# A helical minibinder against the chaperone SycD

A target phenylalanine lies at the heart of this site, on a helix that also presents an isoleucine and a tyrosine, with charged side chains close by. The target is SycD from Pseudomonas, the type III secretion chaperone for YopD, and the binder is an 82-residue, four-helix miniprotein.

Target sequence: MSGPKEALKEMSESGNEQVQGLYAHACRFQEQGRLEEAEKLFRFLCIYDFYNSHYWMGLAAVYQVSGRYRKAIELYAVAFAQDRDDYRPMFYTGECQLALGAHAKARDCFEYVLEQAAHGELPRRSRAYLEDLSAGAIQ

Starting binder: DLEKLLKSSGAEITEKTVEKLAEIIEKVAEKSGIDPLDERNAIEILRALIEEIEKSDMSPESKEILISLFKQRIEKLKAAQQ

Backbone model:
Amino acid sequence: MSGPKEALKEMSESGNEQVQGLYAHACRFQEQGRLEEAEKLFRFLCIYDFYNSHYWMGLAAVYQVSGRYRKAIELYAVAFAQDRDDYRPMFYTGECQLALGAHAKARDCFEYVLEQAAHGELPRRSRAYLEDLSAGAIQ
Amino acid sequence: DLEKLLKSSGAEITEKTVEKLAEIIEKVAEKSGIDPLDERNAIEILRALIEEIEKSDMSPESKEILISLFKQRIEKLKAAQQ
């Protein structure tokens, strides 16, 4: 539930349009591949409001796309601690663990996602990853 | 798309202003070593950002928006420490 569009809608209900703009621009920079600019804005947003899991998710995603997988995992853990009902940080942690070759940890992450939800894009992708791990398709 | 959502959310901060802000954030980070996991640095970092924004070549309107935003956040953080 924490995509850029959903996060902006939640923030508009909470009231500060200028912060919504900064967050939306950070997401736009990331979408455009301007990862250094996105990182700087998401880092600021995390400091601006430590208890907004969307900011931590954004920063983690930038690190993941940049190939900085261990840092991304640390930041996804912060996002997860702040919103335990959101399984998405665990899904992306699983992808980072795959990239690091930590297959047992990746499996645990994807199994967690499936325990939380049976339907949707991320559960479907988790199922596919688990099938690939079992068949030895992922080395 | 994201651009329509930005427009519909009422965001007044332009992309050019945000690009300048990102440069200022980097400058402050080099001086202070921003740590997103250390909440204790928030007020000091916001004050440093305000100082650099005041010195920058941003439009007066952009400066007013950002400085007001950061000053309001500083006041909220101070109140929470009581």

All structures and effects on binding described here are computed rather than measured. Each design is made from the parent sequence, meaning the best one so far, and is compared with it.

## The faces of helices 2 and 4

The first design, Ile25Val in binder helix 2, leaves predicted affinity about where it was. The isoleucine rests against target Lys40 and Phe44. Valine, one carbon smaller, keeps only Phe44, while binder Ala22 picks up target Leu41. The retained aromatic contact and the new packing may cover the loss. The parent keeps Ile25.

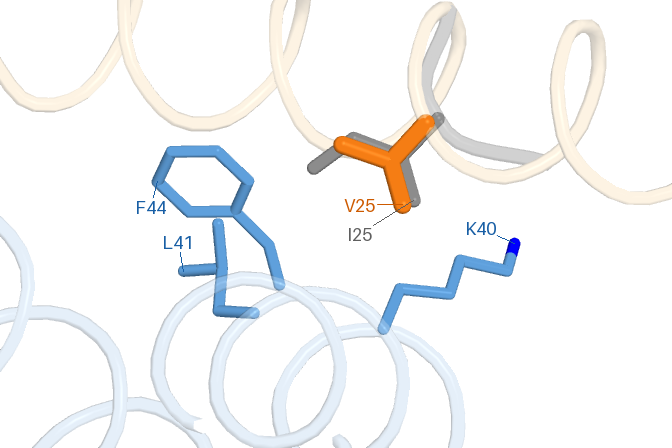
Ile25Val, with the old side chain in gray, the new one in orange, and target Lys40, Leu41 and Phe44 in blue. These views use one predicted model apiece and draw its polar contacts as dashes; only those that persist from model to model count as bonds in the text.

Ile65Gly, in helix 4, is disfavored by the calculation. Both residues only graze target Gln18, so the contacts do not explain the result. Glycine is a poor helix former, and the cost may lie in the binder's own fold. The mutation is dropped.

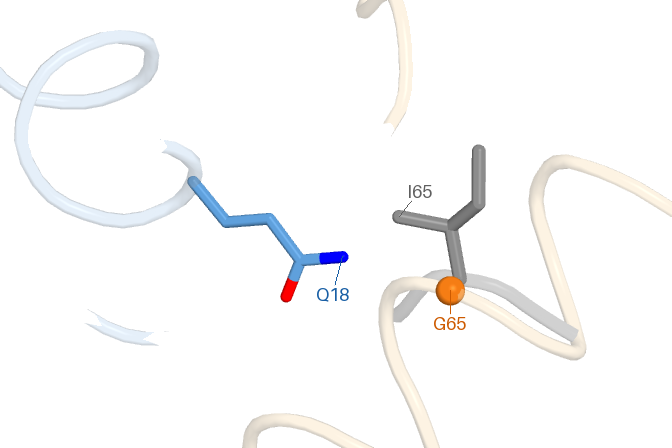
Ile65Gly beside target Gln18.

Glu15Tyr, in helix 2, is expected to reduce affinity sharply. The glutamate forms salt bridges with target Arg28 and Arg34 and leans on Phe29. Tyrosine lies against target His25, Arg28 and Phe29 and hydrogen-bonds to Gln32 and Arg34. It touches more of the target yet fares worse, perhaps because a bulky, rigid ring is hard to accommodate here. Glu15 stays.

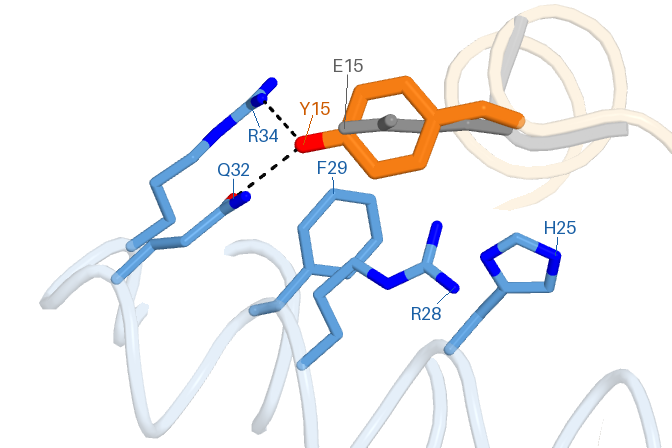
Glu15Tyr among target His25, Arg28, Phe29, Gln32 and Arg34.

With Arg73Ala in helix 4, predicted affinity decreases steeply. The arginine lies along target Tyr48, hydrogen-bonds to its backbone and pairs with Asp49. Alanine keeps only the packing against Tyr48. Contacts shift elsewhere too, with binder Ile25 leaving target Phe44 and binder Leu46 meeting target Ile47. The arginine's polar interactions probably help hold helix 4 in register, and it is retained.

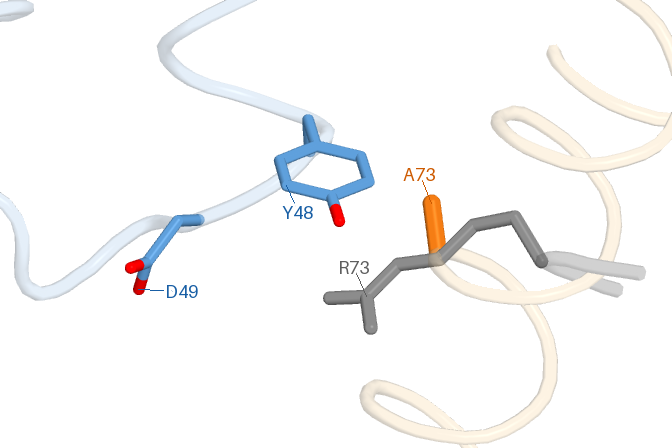
Arg73Ala with target Tyr48 and Asp49.

## The loop between helices 2 and 3

Ser9Lys/Leu37Thr, in helix 1 and the loop respectively, makes little difference to the calculation. Binder position 9 only skims target Glu17 and Gln20, plus Gly21 once it is lysine. Threonine at 37 sits against target Trp56 as leucine does. Binder Asp1 gains a contact with target Lys5, and binder Glu12 a hydrogen bond to target Gln18, without evident benefit. Neither mutation is kept.

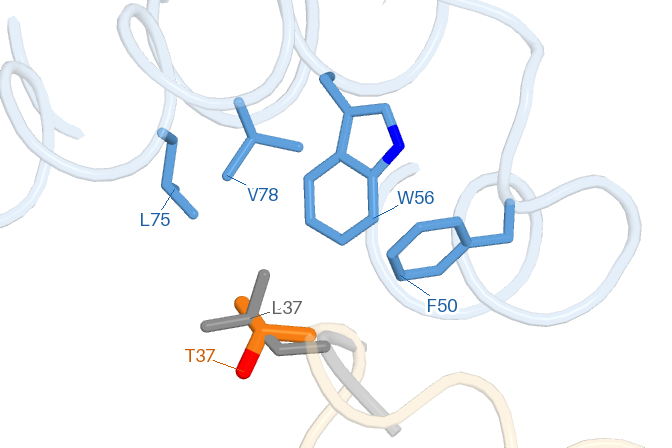
Leu37Thr near target Phe50, Trp56, Leu75 and Val78.

Ile34Met/Leu37Tyr, both in the loop, is expected to enhance affinity. Ile34 has no stable contact with the target, whereas Met34 reaches target Ile47 and makes a backbone hydrogen bond to Arg43. Tyr37 keeps target Trp56, extends to Leu75 and Val78, and hydrogen-bonds to Glu74. A ring tipped with a hydroxyl plausibly suits this nonpolar patch with its acidic edge. Binder Leu6 also gains target Arg28. Neither mutation is tested alone, so the credit belongs to the pair, and both enter the parent sequence.

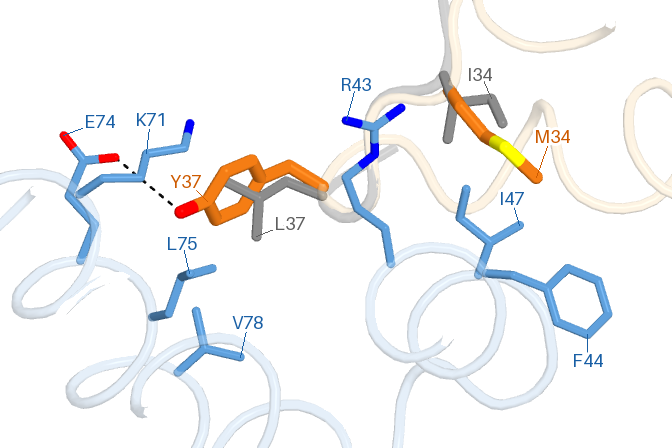
Ile34Met/Leu37Tyr with target Arg43, Phe44, Ile47, Lys71, Glu74, Leu75 and Val78.

## The hydrophobic center and its charged rim

Phe70Tyr, in helix 4, makes the design much less likely to bind, by the model. The phenylalanine packs against target Phe44. Tyrosine instead hydrogen-bonds to the backbone of target Ile47, and the binder adopts a different pose. Burying a hydroxyl in the original nonpolar contact is probably costly enough to favor another arrangement. Phe70 remains.

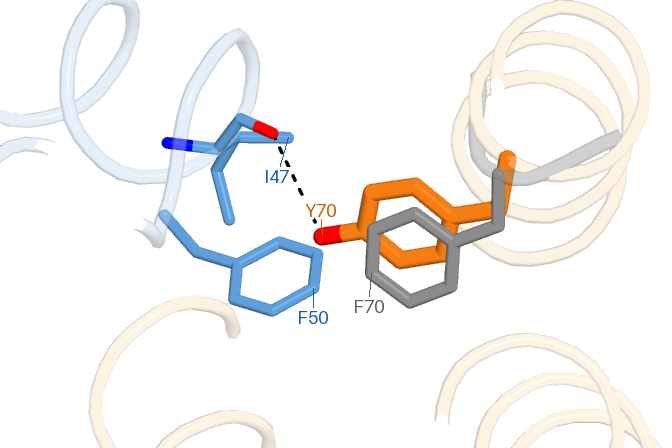
Phe70Tyr near target Ile47 and Phe50, with the old binder laid onto the new pose.

The calculation strongly disfavors Glu26Arg, in helix 2. The glutamate lies against target Lys40, a complementary charge. Arginine finds no lasting partner, and again the binder docks differently. Repulsion from the lysine is a reasonable explanation, though the altered pose makes a local reading uncertain. The parent keeps Glu26.

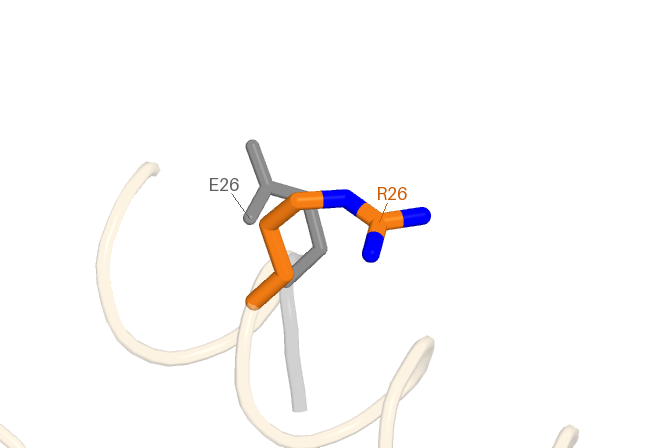
Glu26Arg, with the old binder laid onto the new pose and no target residue close enough to be drawn.

Val18Ile/Ile45Thr, in helices 2 and 3, brings a large decrease in predicted affinity. Val18 fits among target His25, Phe29 and Leu41, and isoleucine adds Leu22. Binder position 45 still touches target Ile47, now with a smaller, polar side chain, while binder Leu69 loses target Gln18. Crowding at 18, a poorly satisfied hydroxyl at 45, or both could be responsible. The pair is discarded.

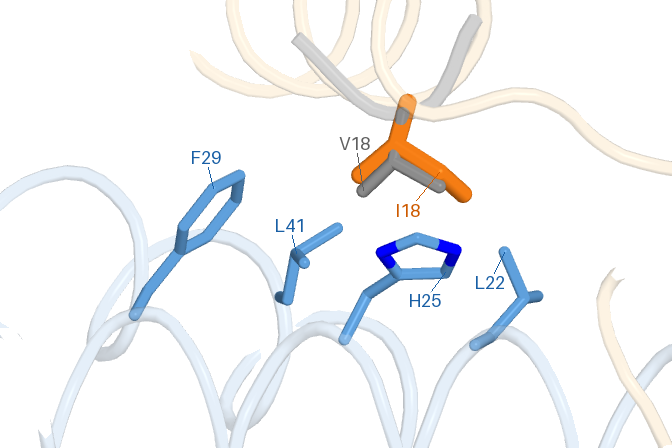
Val18Ile among target Leu22, His25, Phe29 and Leu41.

Glu19Lys, in helix 2, is expected to reduce affinity greatly. The glutamate forms a salt bridge with target Arg34, although it also lies near the like charge of target Glu37. Lysine gives up that bridge and sets a positive charge beside Arg34, which suggests that the arginine is the neighbor that matters more. A new contact between binder Pro36 and target Ile47 does not compensate, and Glu19 stays.

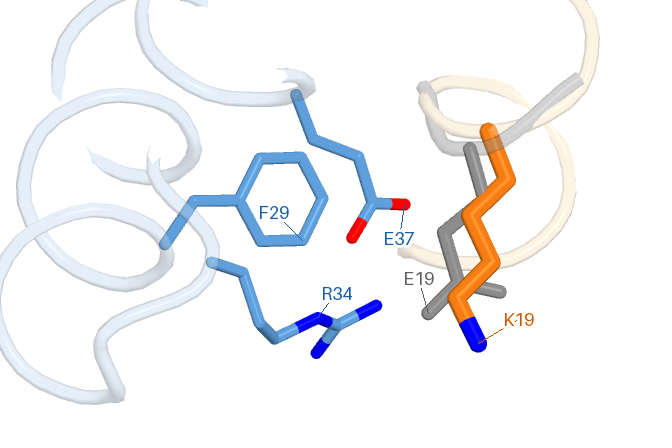
Glu19Lys with target Phe29, Arg34 and Glu37.

## Around target Phe44 and Ile47

Asp35Trp/Ile65Val, in the loop and helix 4, is less likely to bind, by the model. Asp35 only brushes target Ile47, while tryptophan lies across Arg43 and Ile47. However, binder Met34 loses its hold on those same residues, and binder Pro36 leaves target Trp56. Position 65 remains at the fringe of target Gln18. The tryptophan may displace its neighbors, but valine's weaker preference for helices could also contribute. Neither is carried forward.

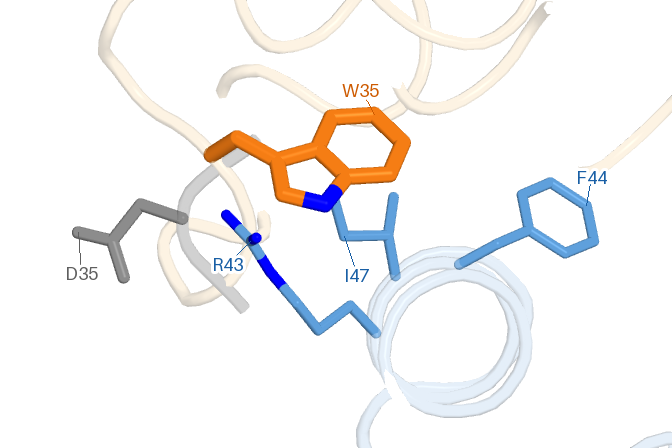
Asp35Trp beside target Arg43, Phe44 and Ile47.

With Leu21Phe in helix 2, predicted affinity increases. In this parent the leucine scarcely reaches target Leu22 and Leu41. Phenylalanine packs against both and against Phe44, apparently filling spare room in a nonpolar hollow. The gain comes even though binder Tyr37 loses target Val78, and Phe21 joins the parent sequence.

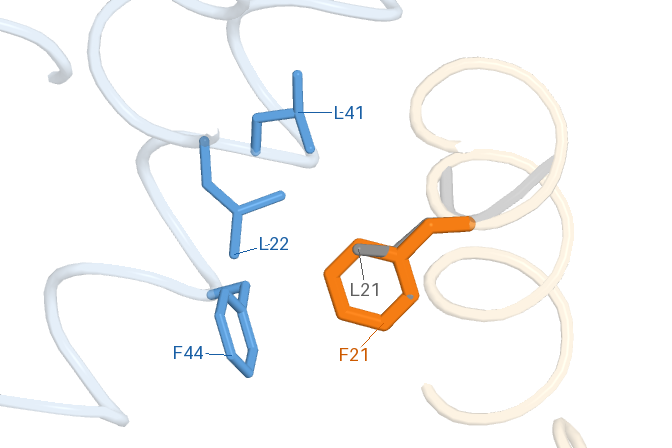
Leu21Phe with target Leu22, Leu41 and Phe44.

Ala42Met, in helix 3, is heavily disfavored by the calculation. Alanine makes only glancing contact with target Ile47, and methionine packs against it. Meanwhile binder Pro36 loses target Arg43, and binder Ala22 gains target Lys40. These modest changes hardly explain so large an effect, though the longer side chain may crowd the nearby loop. Ala42 is retained.

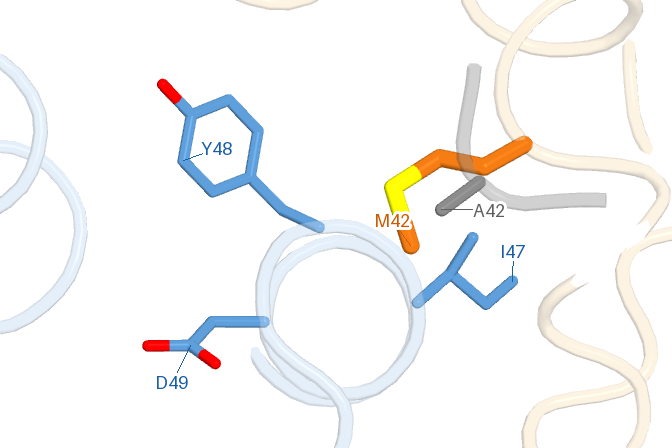
Ala42Met near target Ile47, Tyr48 and Asp49.

Pro36Ile, in the loop, is favored by the calculation. Proline touches target Arg43 and Trp56, and isoleucine keeps both while adding Ile47. The branched side chain may cover this surface more fully, and removing the proline ring may also let the backbone settle. Elsewhere binder Ala22 gains target Lys40, while binder Phe21 and Leu46 lose target Leu22 and Phe44, respectively. Ile36 is carried forward.

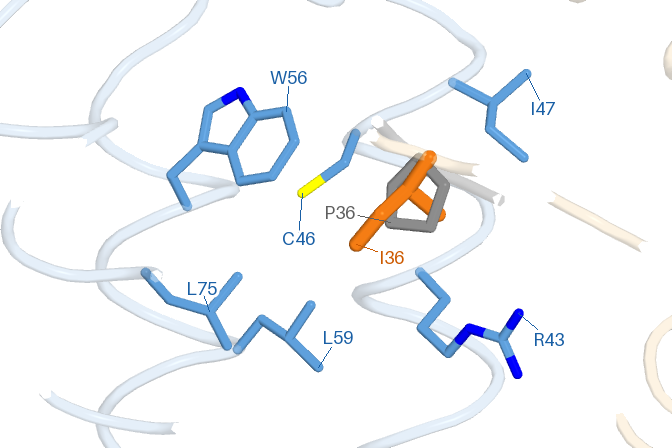
Pro36Ile among target Arg43, Cys46, Ile47, Trp56, Leu59 and Leu75.

## The polar edges

Glu39Lys, in helix 3, leaves predicted affinity essentially unchanged. Either side chain lies against target Phe50 and Tyr51 and hydrogen-bonds to Tyr51, so a long chain with a polar tip seems sufficient, whatever its charge. Binder Phe21 regains target Leu22, but the parent sequence stays as it is.

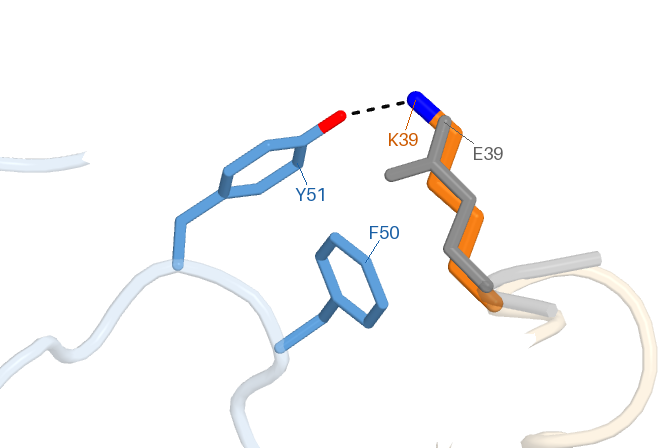
Glu39Lys beside target Phe50 and Tyr51.

Glu15Lys, in helix 2, is about as likely to bind as its parent, by the model. Lysine preserves the contact with target Phe29 but replaces the salt bridge to Arg34 with a close like charge. The bridge therefore looks dispensable here, perhaps because a flexible side chain can turn its tip toward solvent. This points to shape as the trouble with Glu15Tyr, although that design has an earlier parent. Glu15 is kept.

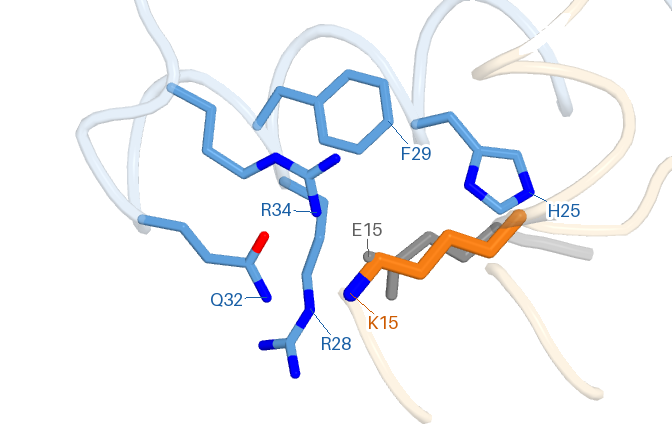
Glu15Lys among target His25, Arg28, Phe29, Gln32 and Arg34.

## The interface as a whole

The best design overall is Leu21Phe/Ile34Met/Pro36Ile/Leu37Tyr. The calculation favors it strongly over the starting binder, and its interface is predicted with confidence.

Final binder: DLEKLLKSSGAEITEKTVEKFAEIIEKVAEKSGMDIYDERNAIEILRALIEEIEKSDMSPESKEILISLFKQRIEKLKAAQQ

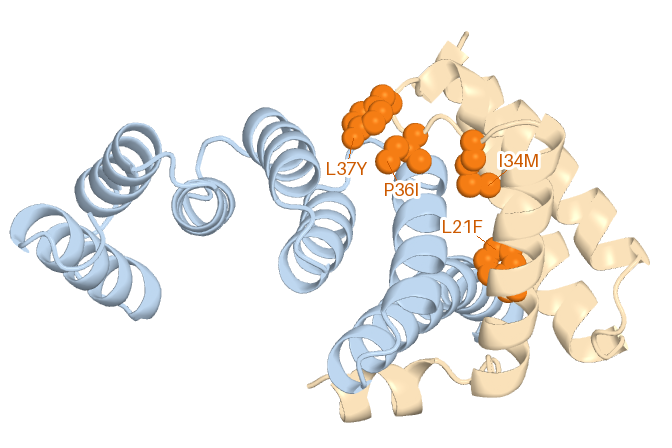
The final complex, with the target in pale blue, the binder in pale orange and the side chains that differ from the start as orange spheres.

The predictions favor a binder that surrounds target Leu41, Phe44 and Ile47 with nonpolar side chains. Binder Phe21 and Phe70 supply the rings, supported by Val18, Ile45, Leu49 and either isoleucine or valine at 25. The loop extends this surface toward target Trp56 and Leu75, and does best with isoleucine at 36 and the Met34/Tyr37 pair.

Around that center, the model prefers binder Arg73 against target Tyr48 and Asp49, binder Glu19 against target Arg34, and binder Glu26 against target Lys40. Binder positions 15 and 39 accept either glutamate or lysine, so a salt bridge seen in a model is not necessarily an important one.

The binder changes to avoid, by these predictions, are a positive charge at 19 or 26, truncation of Arg73, tyrosine at 15 or 70, methionine at 42 and glycine at 65, along with the pairs Val18Ile/Ile45Thr and Asp35Trp/Ile65Val. Added bulk appears to be favored where it fills vacant nonpolar space, but extra contacts alone do not promise higher predicted affinity.